Scientist: A proline set in a helix, with arginines nearby, marks this site on an alpha/beta fold hydrolase from Nitratireductor.

The target sequence is: MPGLFAVEMGKGGVALVLLHGFASSHDYWKPVMDRLPANEHVGGRSILAFDLPGHGRSSPTETARTAEMADLLLEEFDRRGIAVVHLAGHSMGGAVACLVALKQPARVASLTLLAPGGFGPGINARLIRRYAVAQDETSLTPLLAQFYGSARAVPEEAMSAVLADRARPGAGEEYLRIAETFLSGEDQGVLPLDTLAGLGIPITVIWGEDDVVTPTTQAHRLPSAMQLHLYDGVGHSIGDEIPDEVVRLIGENVR

The starting minibinder, 92 residues long, is: DDDDDDDDDDDDDRRRRRRRRHFKITKERIKAILKHIKKLIEEYAKSGDKGKKDLKKKIIDIIEDLIEFLKGVMKQFGMSLKELIKELLKDD

This is the structural model for those sequences.
Amino acid sequence: MPGLFAVEMGKGGVALVLLHGFASSHDYWKPVMDRLPANEHVGGRSILAFDLPGHGRSSPTETARTAEMADLLLEEFDRRGIAVVHLAGHSMGGAVACLVALKQPARVASLTLLAPGGFGPGINARLIRRYAVAQDETSLTPLLAQFYGSARAVPEEAMSAVLADRARPGAGEEYLRIAETFLSGEDQGVLPLDTLAGLGIPITVIWGEDDVVTPTTQAHRLPSAMQLHLYDGVGHSIGDEIPDEVVRLIGENVR
Amino acid sequence: DDDDDDDDDDDDDRRRRRRRRHFKITKERIKAILKHIKKLIEEYAKSGDKGKKDLKKKIIDIIEDLIEFLKGVMKQFGMSLKELIKELLKDD
Repeated sequence: MPGLFAVEMGKGGVALVLLHGFASSHDYWKPVMDRLPANEHVGGRSILAFDLPGHGRSSPTETARTAEMADLLLEEFDRRGIAVVHLAGHSMGGAVACLVALKQPARVASLTLLAPGGFGPGINARLIRRYAVAQDETSLTPLLAQFYGSARAVPEEAMSAVLADRARPGAGEEYLRIAETFLSGEDQGVLPLDTLAGLGIPITVIWGEDDVVTPTTQAHRLPSAMQLHLYDGVGHSIGDEIPDEVVRLIGENVR
Repeated sequence: DDDDDDDDDDDDDRRRRRRRRHFKITKERIKAILKHIKKLIEEYAKSGDKGKKDLKKKIIDIIEDLIEFLKGVMKQFGMSLKELIKELLKDD
């Protein structure tokens, strides 16, 4: 039975689960996790930041499709005795969070989605494919920069984490295989947003206006049941760029 | 247009300083990428047929990535390519 790696903190309450994006790991959530315990609505509750299948310490795997990642995550919740979760997901992890809710809506108390995948066909497919296989700092510099908005330089910690991740043998091949499951030519697969909105789950969507990975035009026609928050000067790496706002909105959603 | 207690000139000056610092860092990154491309092209020119195929792919990929990065920089800082090139040629 495959297990998924997670960093854990806190105990009790309805667990808050954090899901990173494509070619990332639980490390993405560090700025958010550093701040979450101080939020009055999050408090001391159980918080888990998973490495999704094929990523971080949950690599290698034959799993490549986000729907399969959602199934494995639900199996992991069962193994851990976690009946209900609040989910926060970034990019691909947002799509996985939505798939968990679509598959078993009773397991999901809320969704907080940061530039989620699958909210429209638009995606920077060239960037995704190049980012999947880039391994050194010179190659990664122009690619990683595109994940950030106009107000922020790429943090040195973000580059260091990516470089360490790409040192794993076979990482590029694994990431490209995963990318090709959610890409369709130059577009991405699209989630049934009206069905998702109809589940009766509180859904908060956060998007940066400078996002060139998953353009904000997808956020303009969300079902009215979803609460949208747009931020000027913010790019795709929302949790890294505006962690205080992410924590505030998670806190409001878990209340 | 909201009358908050933090809308004074000091906040605007701080924002302008961060933007200038961000642009300086961006320029240094562009220059470093260009320097690396130059080294790859020099290496390509010295290589036998065996090594040229791999170097050619690296050079093309990095140049294409740089082009996309520069498009973003021009939009981010509101400048034309000509203006960006002028800035890159300063202070060498």

How do they meet?

Colleague: All structures and outcomes here are predictions, with no measured affinities behind them. On the binder's first helix, Arg29, Ile33 and His36 rest against the target's Thr141, Pro142 and Thr138, respectively. On its second, Asp65 pairs with the target's Arg126 and Arg130, while Phe69 lies over Pro142 and Ala145.

Scientist: Each round's swaps go into the best binder so far. What does Glu68Lys do?

Colleague: Glu68, on the second helix, only grazes the target's Arg126 and Gln146. Predicted affinity rises, and we keep the swap. Lys68 sits near the like-charged Arg126, so local chemistry hardly explains the gain. A shift in pose may: the binder's Arg29 gains salt bridges to Glu137 and Glu156, and Ile25 reaches Glu156, although Asp65 loses Arg126 and Leu143.

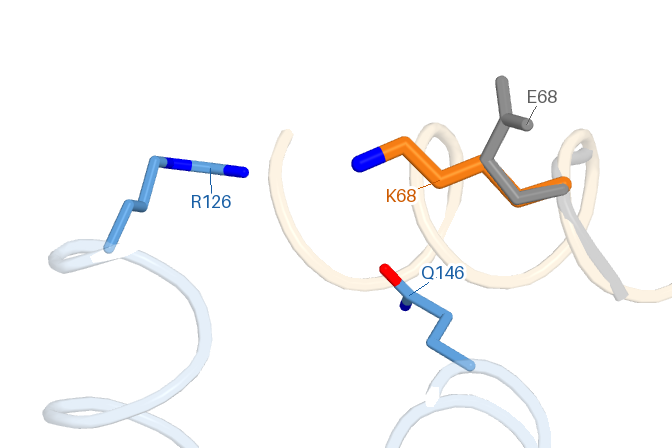
Glu68Lys beside Arg126 and Gln146, with the old side chain gray, the new one orange and target residues blue. These views use one predicted model apiece and draw its polar contacts as dashes; the text follows the consensus of the predictions, so the two can differ.

Scientist: What about Asp61Gln + Phe69Val, both on the second helix?

Colleague: Asp61 now forms a salt bridge with the target's Arg126 and leans on Arg130; Phe69 covers Thr141, Pro142 and Ala145. The predicted loss is large, and no reliable pose emerges. Removing a complementary charge and shrinking a broad nonpolar side chain could each hurt, but this round cannot separate them.

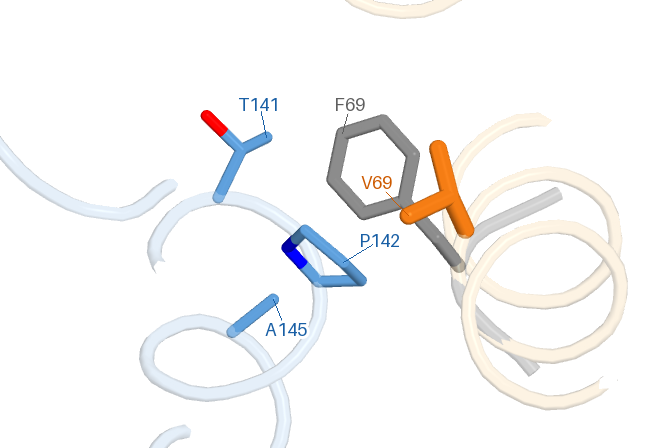
Phe69Val with the target's Thr141, Pro142 and Ala145.

Scientist: And Lys75Arg + Gln76His, farther along that helix?

Colleague: Both face a target loop, Lys75 touching Ala151 and Gln76 lying along Ala151, Arg152 and Ala153. The variant is expected to be a much weaker binder, and its placement is uncertain. Arginine's broader tip or histidine's rigid ring may fit the loop poorly.

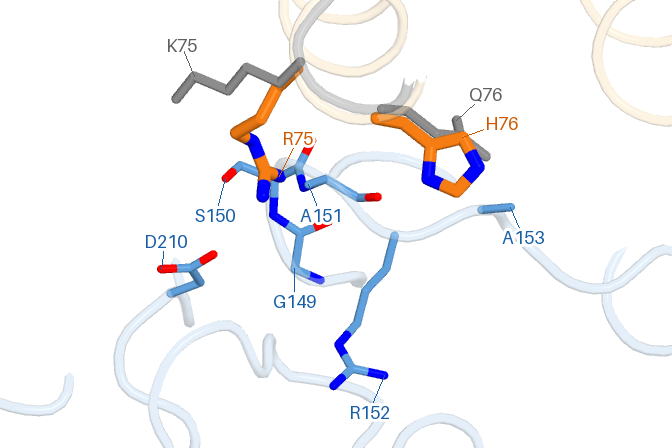
Lys75Arg + Gln76His by the target's loop from Gly149 to Ala153, and Asp210.

Scientist: How does Ile25Val fare on the first helix?

Colleague: Ile25 rests against the target's Glu156. Predicted affinity falls sharply, with no dependable pose. Valine is just one carbon smaller, so the shifted arrangement may rely on isoleucine's reach, though that is a thin explanation for so large a drop.

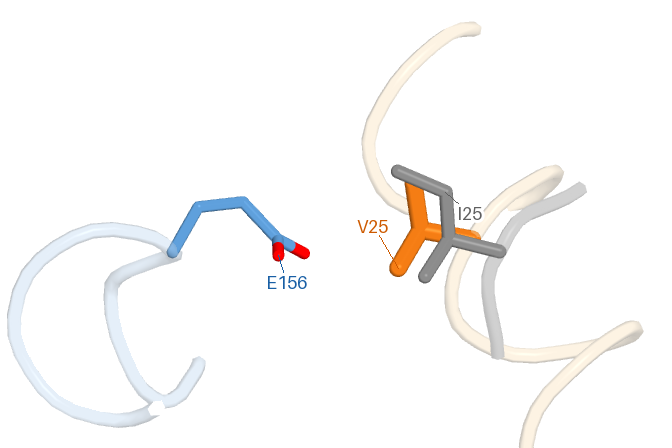
Ile25Val near the target's Glu156.

Scientist: What happens with Glu64Gln?

Colleague: Glu64, on the second helix, makes a salt bridge with the target's Arg126. The swap is predicted to be severely damaging, and the binder cannot be placed with confidence. Glutamine keeps nearly the same shape but lacks the negative charge, which suggests that the charge is what counts opposite this arginine.

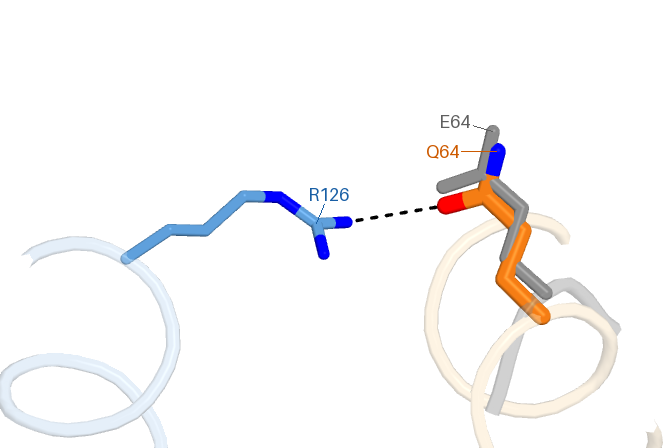
Glu64Gln near the target's Arg126.

Scientist: And His36Lys?

Colleague: His36, on the first helix, sits against the target's Thr138. The predicted gain is large, making this the best design so far. Lys36 forms a salt bridge with Asp136 and hydrogen bonds to Thr138 and Ser139. Its long, flexible chain and positive tip probably suit this acidic, hydroxyl-rich patch better than a shorter, mostly neutral histidine does.

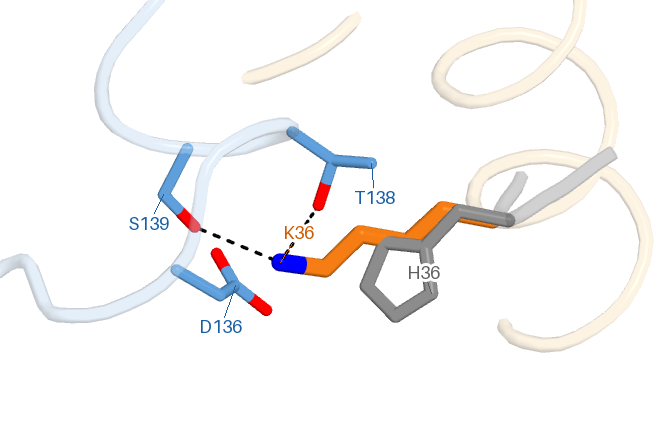
His36Lys with the target's Asp136, Thr138 and Ser139.

Scientist: With Lys68 and Lys36 in place, what does His22Arg + Ile25Val do?

Colleague: On the first helix, His22 touches the target's Ala153 and Ile25 touches Glu156. Predicted affinity is much lower. Neither replacement keeps a lasting contact, and the pose moves. The binder's Asp65 regains Arg126, but Arg29 loses Glu156, Lys75 leaves Ala151, and Lys36 trades its hydrogen bond to Thr138 for simple packing. Ile25Val may be enough to cause this, given its earlier showing alone.

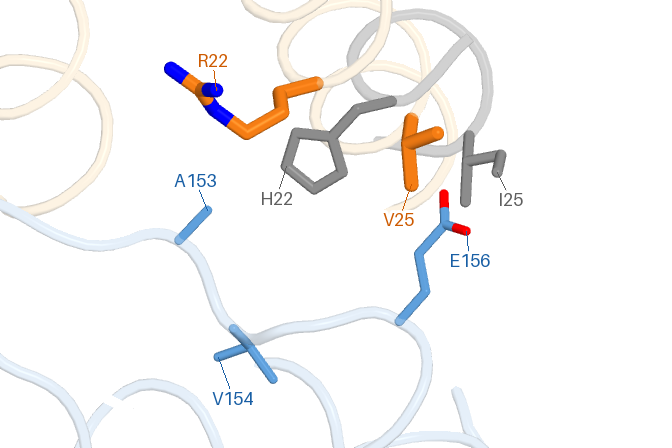
His22Arg + Ile25Val near the target's Ala153, Val154 and Glu156.

Scientist: How about Phe69Ile?

Colleague: Phe69 still spans the target's Thr141, Pro142 and Ala145. A steep predicted loss follows, with no trustworthy pose. Isoleucine is also hydrophobic, so shape is the likely issue: a flat aromatic ring can cover proline and its neighbors in a way a smaller, branched side chain cannot.

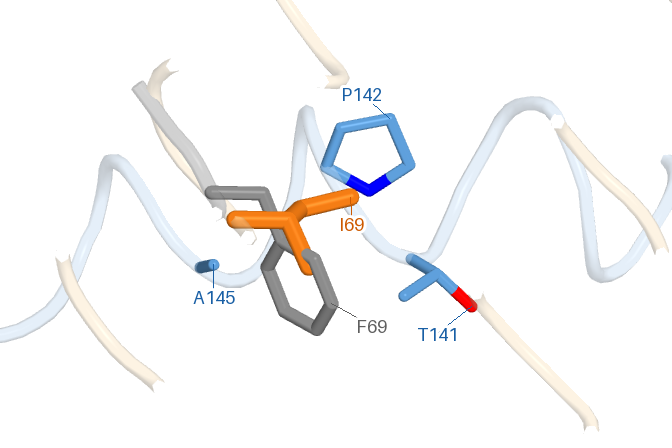
Phe69Ile with the target's Thr141, Pro142 and Ala145.

Scientist: What comes of Asp65Tyr + Gln76Tyr?

Colleague: Asp65 pairs with the target's Arg130 and touches Pro142. Gln76 lies along Ala151 through Ala153 and hydrogen bonds to the Arg152 backbone. Together the swaps are predicted to be very damaging, leaving the pose unresolved. Bulky rings may crowd either spot, and position 65 gives up its charge, but neither swap can be singled out.

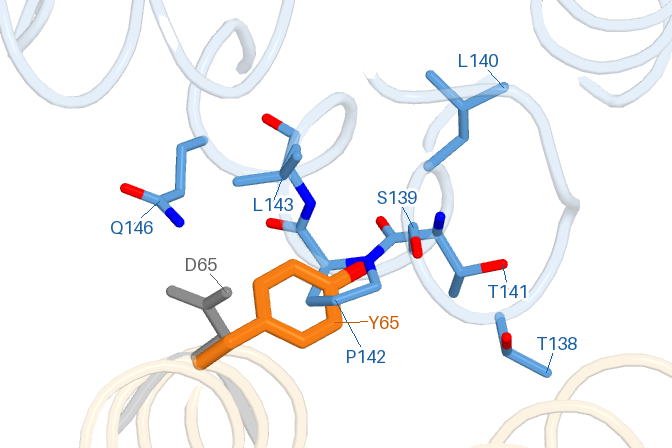
Asp65Tyr with the target's Thr138 through Leu143, and Gln146.

Scientist: And Ile25Val + Ala32Tyr, on the first helix?

Colleague: Ile25 contacts the target's Glu156, while Ala32 just brushes Thr138. Predicted affinity drops a long way, and no convincing pose appears. Tyrosine might be too large here, but Ile25Val has already produced a similar predicted loss alone, so we learn little about position 32.

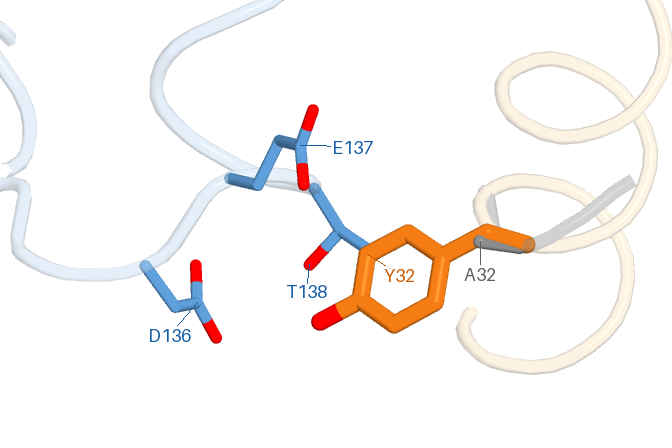
Ala32Tyr near the target's Asp136, Glu137 and Thr138.

Scientist: What does Asp49Gly change?

Colleague: Asp49, on the second helix, has no consistent contact with the target. The swap is predicted to be tolerated, with about the same affinity, and is not carried forward. Glycine makes no lasting contact either, so this position probably lies outside the interface.

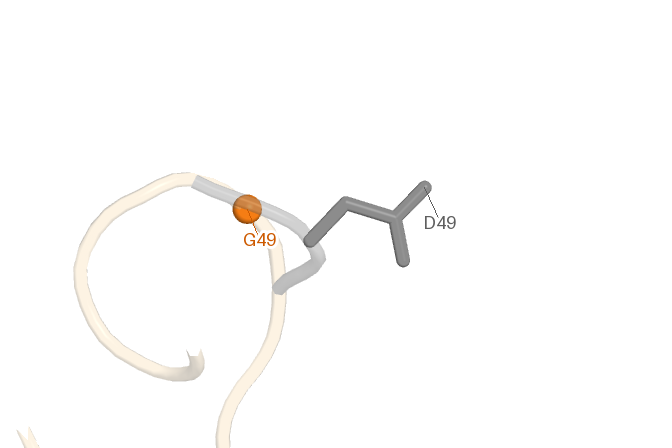
Asp49Gly, with no target residue close enough to be drawn.

Scientist: What about Lys68Glu + Gly72Val?

Colleague: On the second helix, Lys68 is near the target's positive Arg126, and Gly72 scarcely reaches Ser150. This is expected to be a far stronger binder, and it becomes the best design so far. The restored Glu68 lies against Gln146, and Val72 settles onto Ala145 and Gln146. The target's Arg126 gains a backbone hydrogen bond with Asp61, packing with Glu64 and a salt bridge with Asp65. Meanwhile, the binder's Ile33 leaves Thr138, Lys36 loses its hydrogen bond there, and Lys75 leaves Ala151.

Scientist: Wasn't lysine favored at 68?

Colleague: It was, in a design with Gly72 and His36. Now valine plausibly fills space that glycine left empty, while glutamate removes a repulsion. They arrive together, so neither gets sole credit, and the preference at 68 may depend on its surroundings.

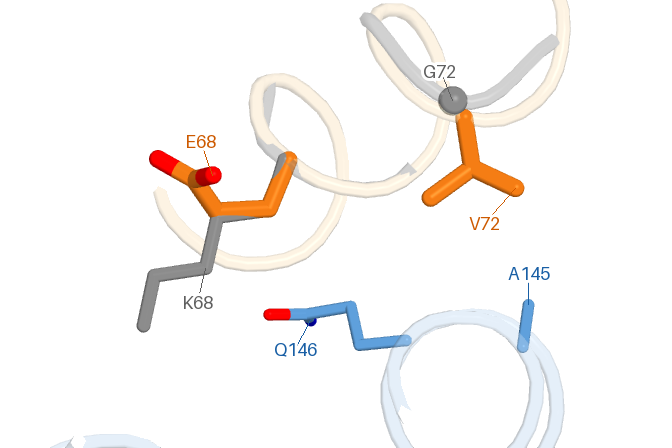
Lys68Glu + Gly72Val with the target's Ala145 and Gln146.

Scientist: How does Phe69Ile fare in this design?

Colleague: The ring still covers the target's Thr141, Pro142 and Ala145. With isoleucine, predicted affinity is far lower. The binder adopts a different pose, where Ile69 touches Pro142 and Gln146 but misses Thr141 and Ala145. That supports the idea that the ring's breadth helps seat the helix.

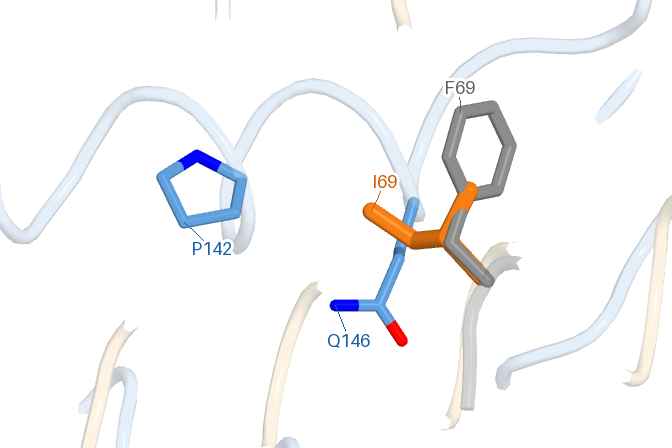
Phe69Ile with the target's Pro142 and Gln146.

Scientist: And His22Arg by itself?

Colleague: His22 leans on the target's Ala153. Predicted affinity is essentially unchanged, so histidine stays. Arg22 only skims Ala153, which suggests that this contact contributes little here.

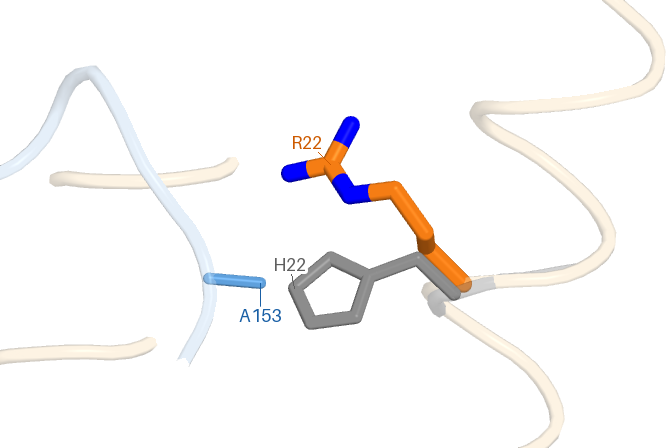
His22Arg near the target's Ala153.

Scientist: What does Ile33Val do?

Colleague: Ile33, on the first helix, presses against the target's Pro142. The variant is expected to be a weaker binder, so we keep isoleucine. Val33 still touches Pro142 and also meets Thr141, so the contacts don't readily explain the loss. The smaller side chain may simply fit less snugly.

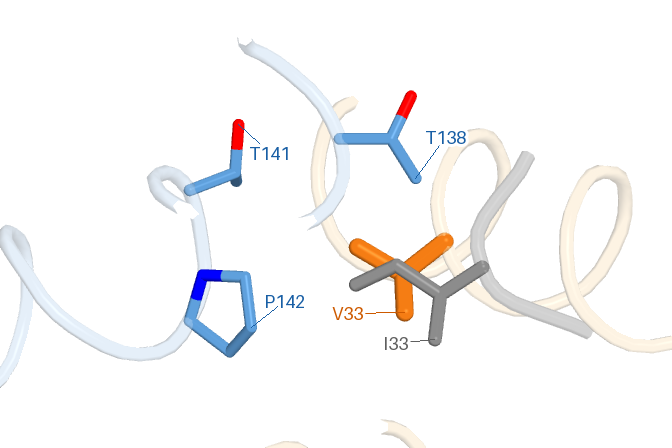
Ile33Val with the target's Thr138, Thr141 and Pro142.

Scientist: And Ile25Val in the current design?

Colleague: Ile25 no longer has a stable contact with the target. The swap is predicted to be tolerated, with no real change, and is not kept. Val25 makes no stable contact either. Isoleucine apparently matters when the pose brings it against Glu156, and little otherwise.

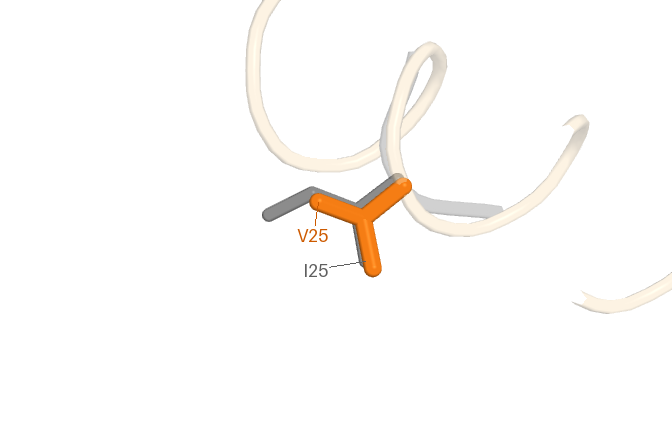
Ile25Val, with no target residue close enough to be drawn.

Scientist: Which design comes out best overall?

Colleague: The one from the Lys68Glu + Gly72Val round. Because position 68 returns to glutamate, it differs from the start only by His36Lys + Gly72Val. Its predicted affinity is much higher than the starting design's, and its interface is modelled with confidence.

Its sequence is: DDDDDDDDDDDDDRRRRRRRRHFKITKERIKAILKKIKKLIEEYAKSGDKGKKDLKKKIIDIIEDLIEFLKVVMKQFGMSLKELIKELLKDD

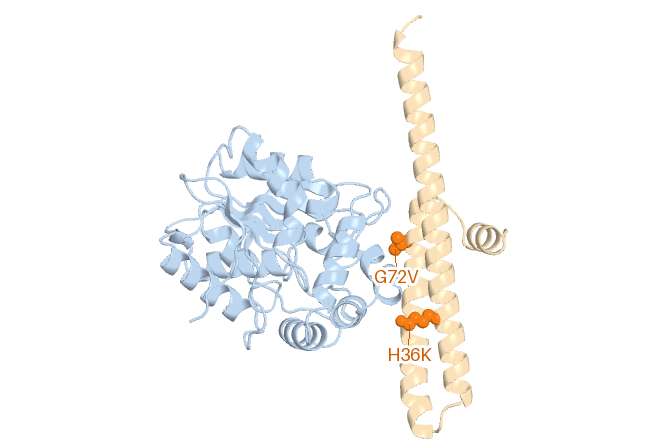
The final complex, with the target pale blue, the binder pale orange and the side chains that differ from the start as orange spheres.

Scientist: So what does this target want from a binder?

Colleague: The predictions favor nonpolar packing flanked by matching charges. Around the target's Thr141, Pro142, Ala145 and Gln146, that means a broad aromatic ring at binder position 69, isoleucine at 33 and, with Glu68 alongside, valine at 72. Facing Arg126 and Arg130, they favor acids at 61, 64 and 65, with the clearest evidence for Glu64. At 36 they favor a long, positive side chain that reaches Asp136 and Ser139.

The best model also has the binder's Lys75 pairing with Asp210 and Gln76 hydrogen bonding to the Arg152 backbone, though neither is swapped alone. Positions 22 and 25 look permissive in that pose when changed singly. The predictions argue against shrinking Phe69 or Ile33, neutralizing the acids opposite the arginines and, more tentatively, putting rings at 65 or 76.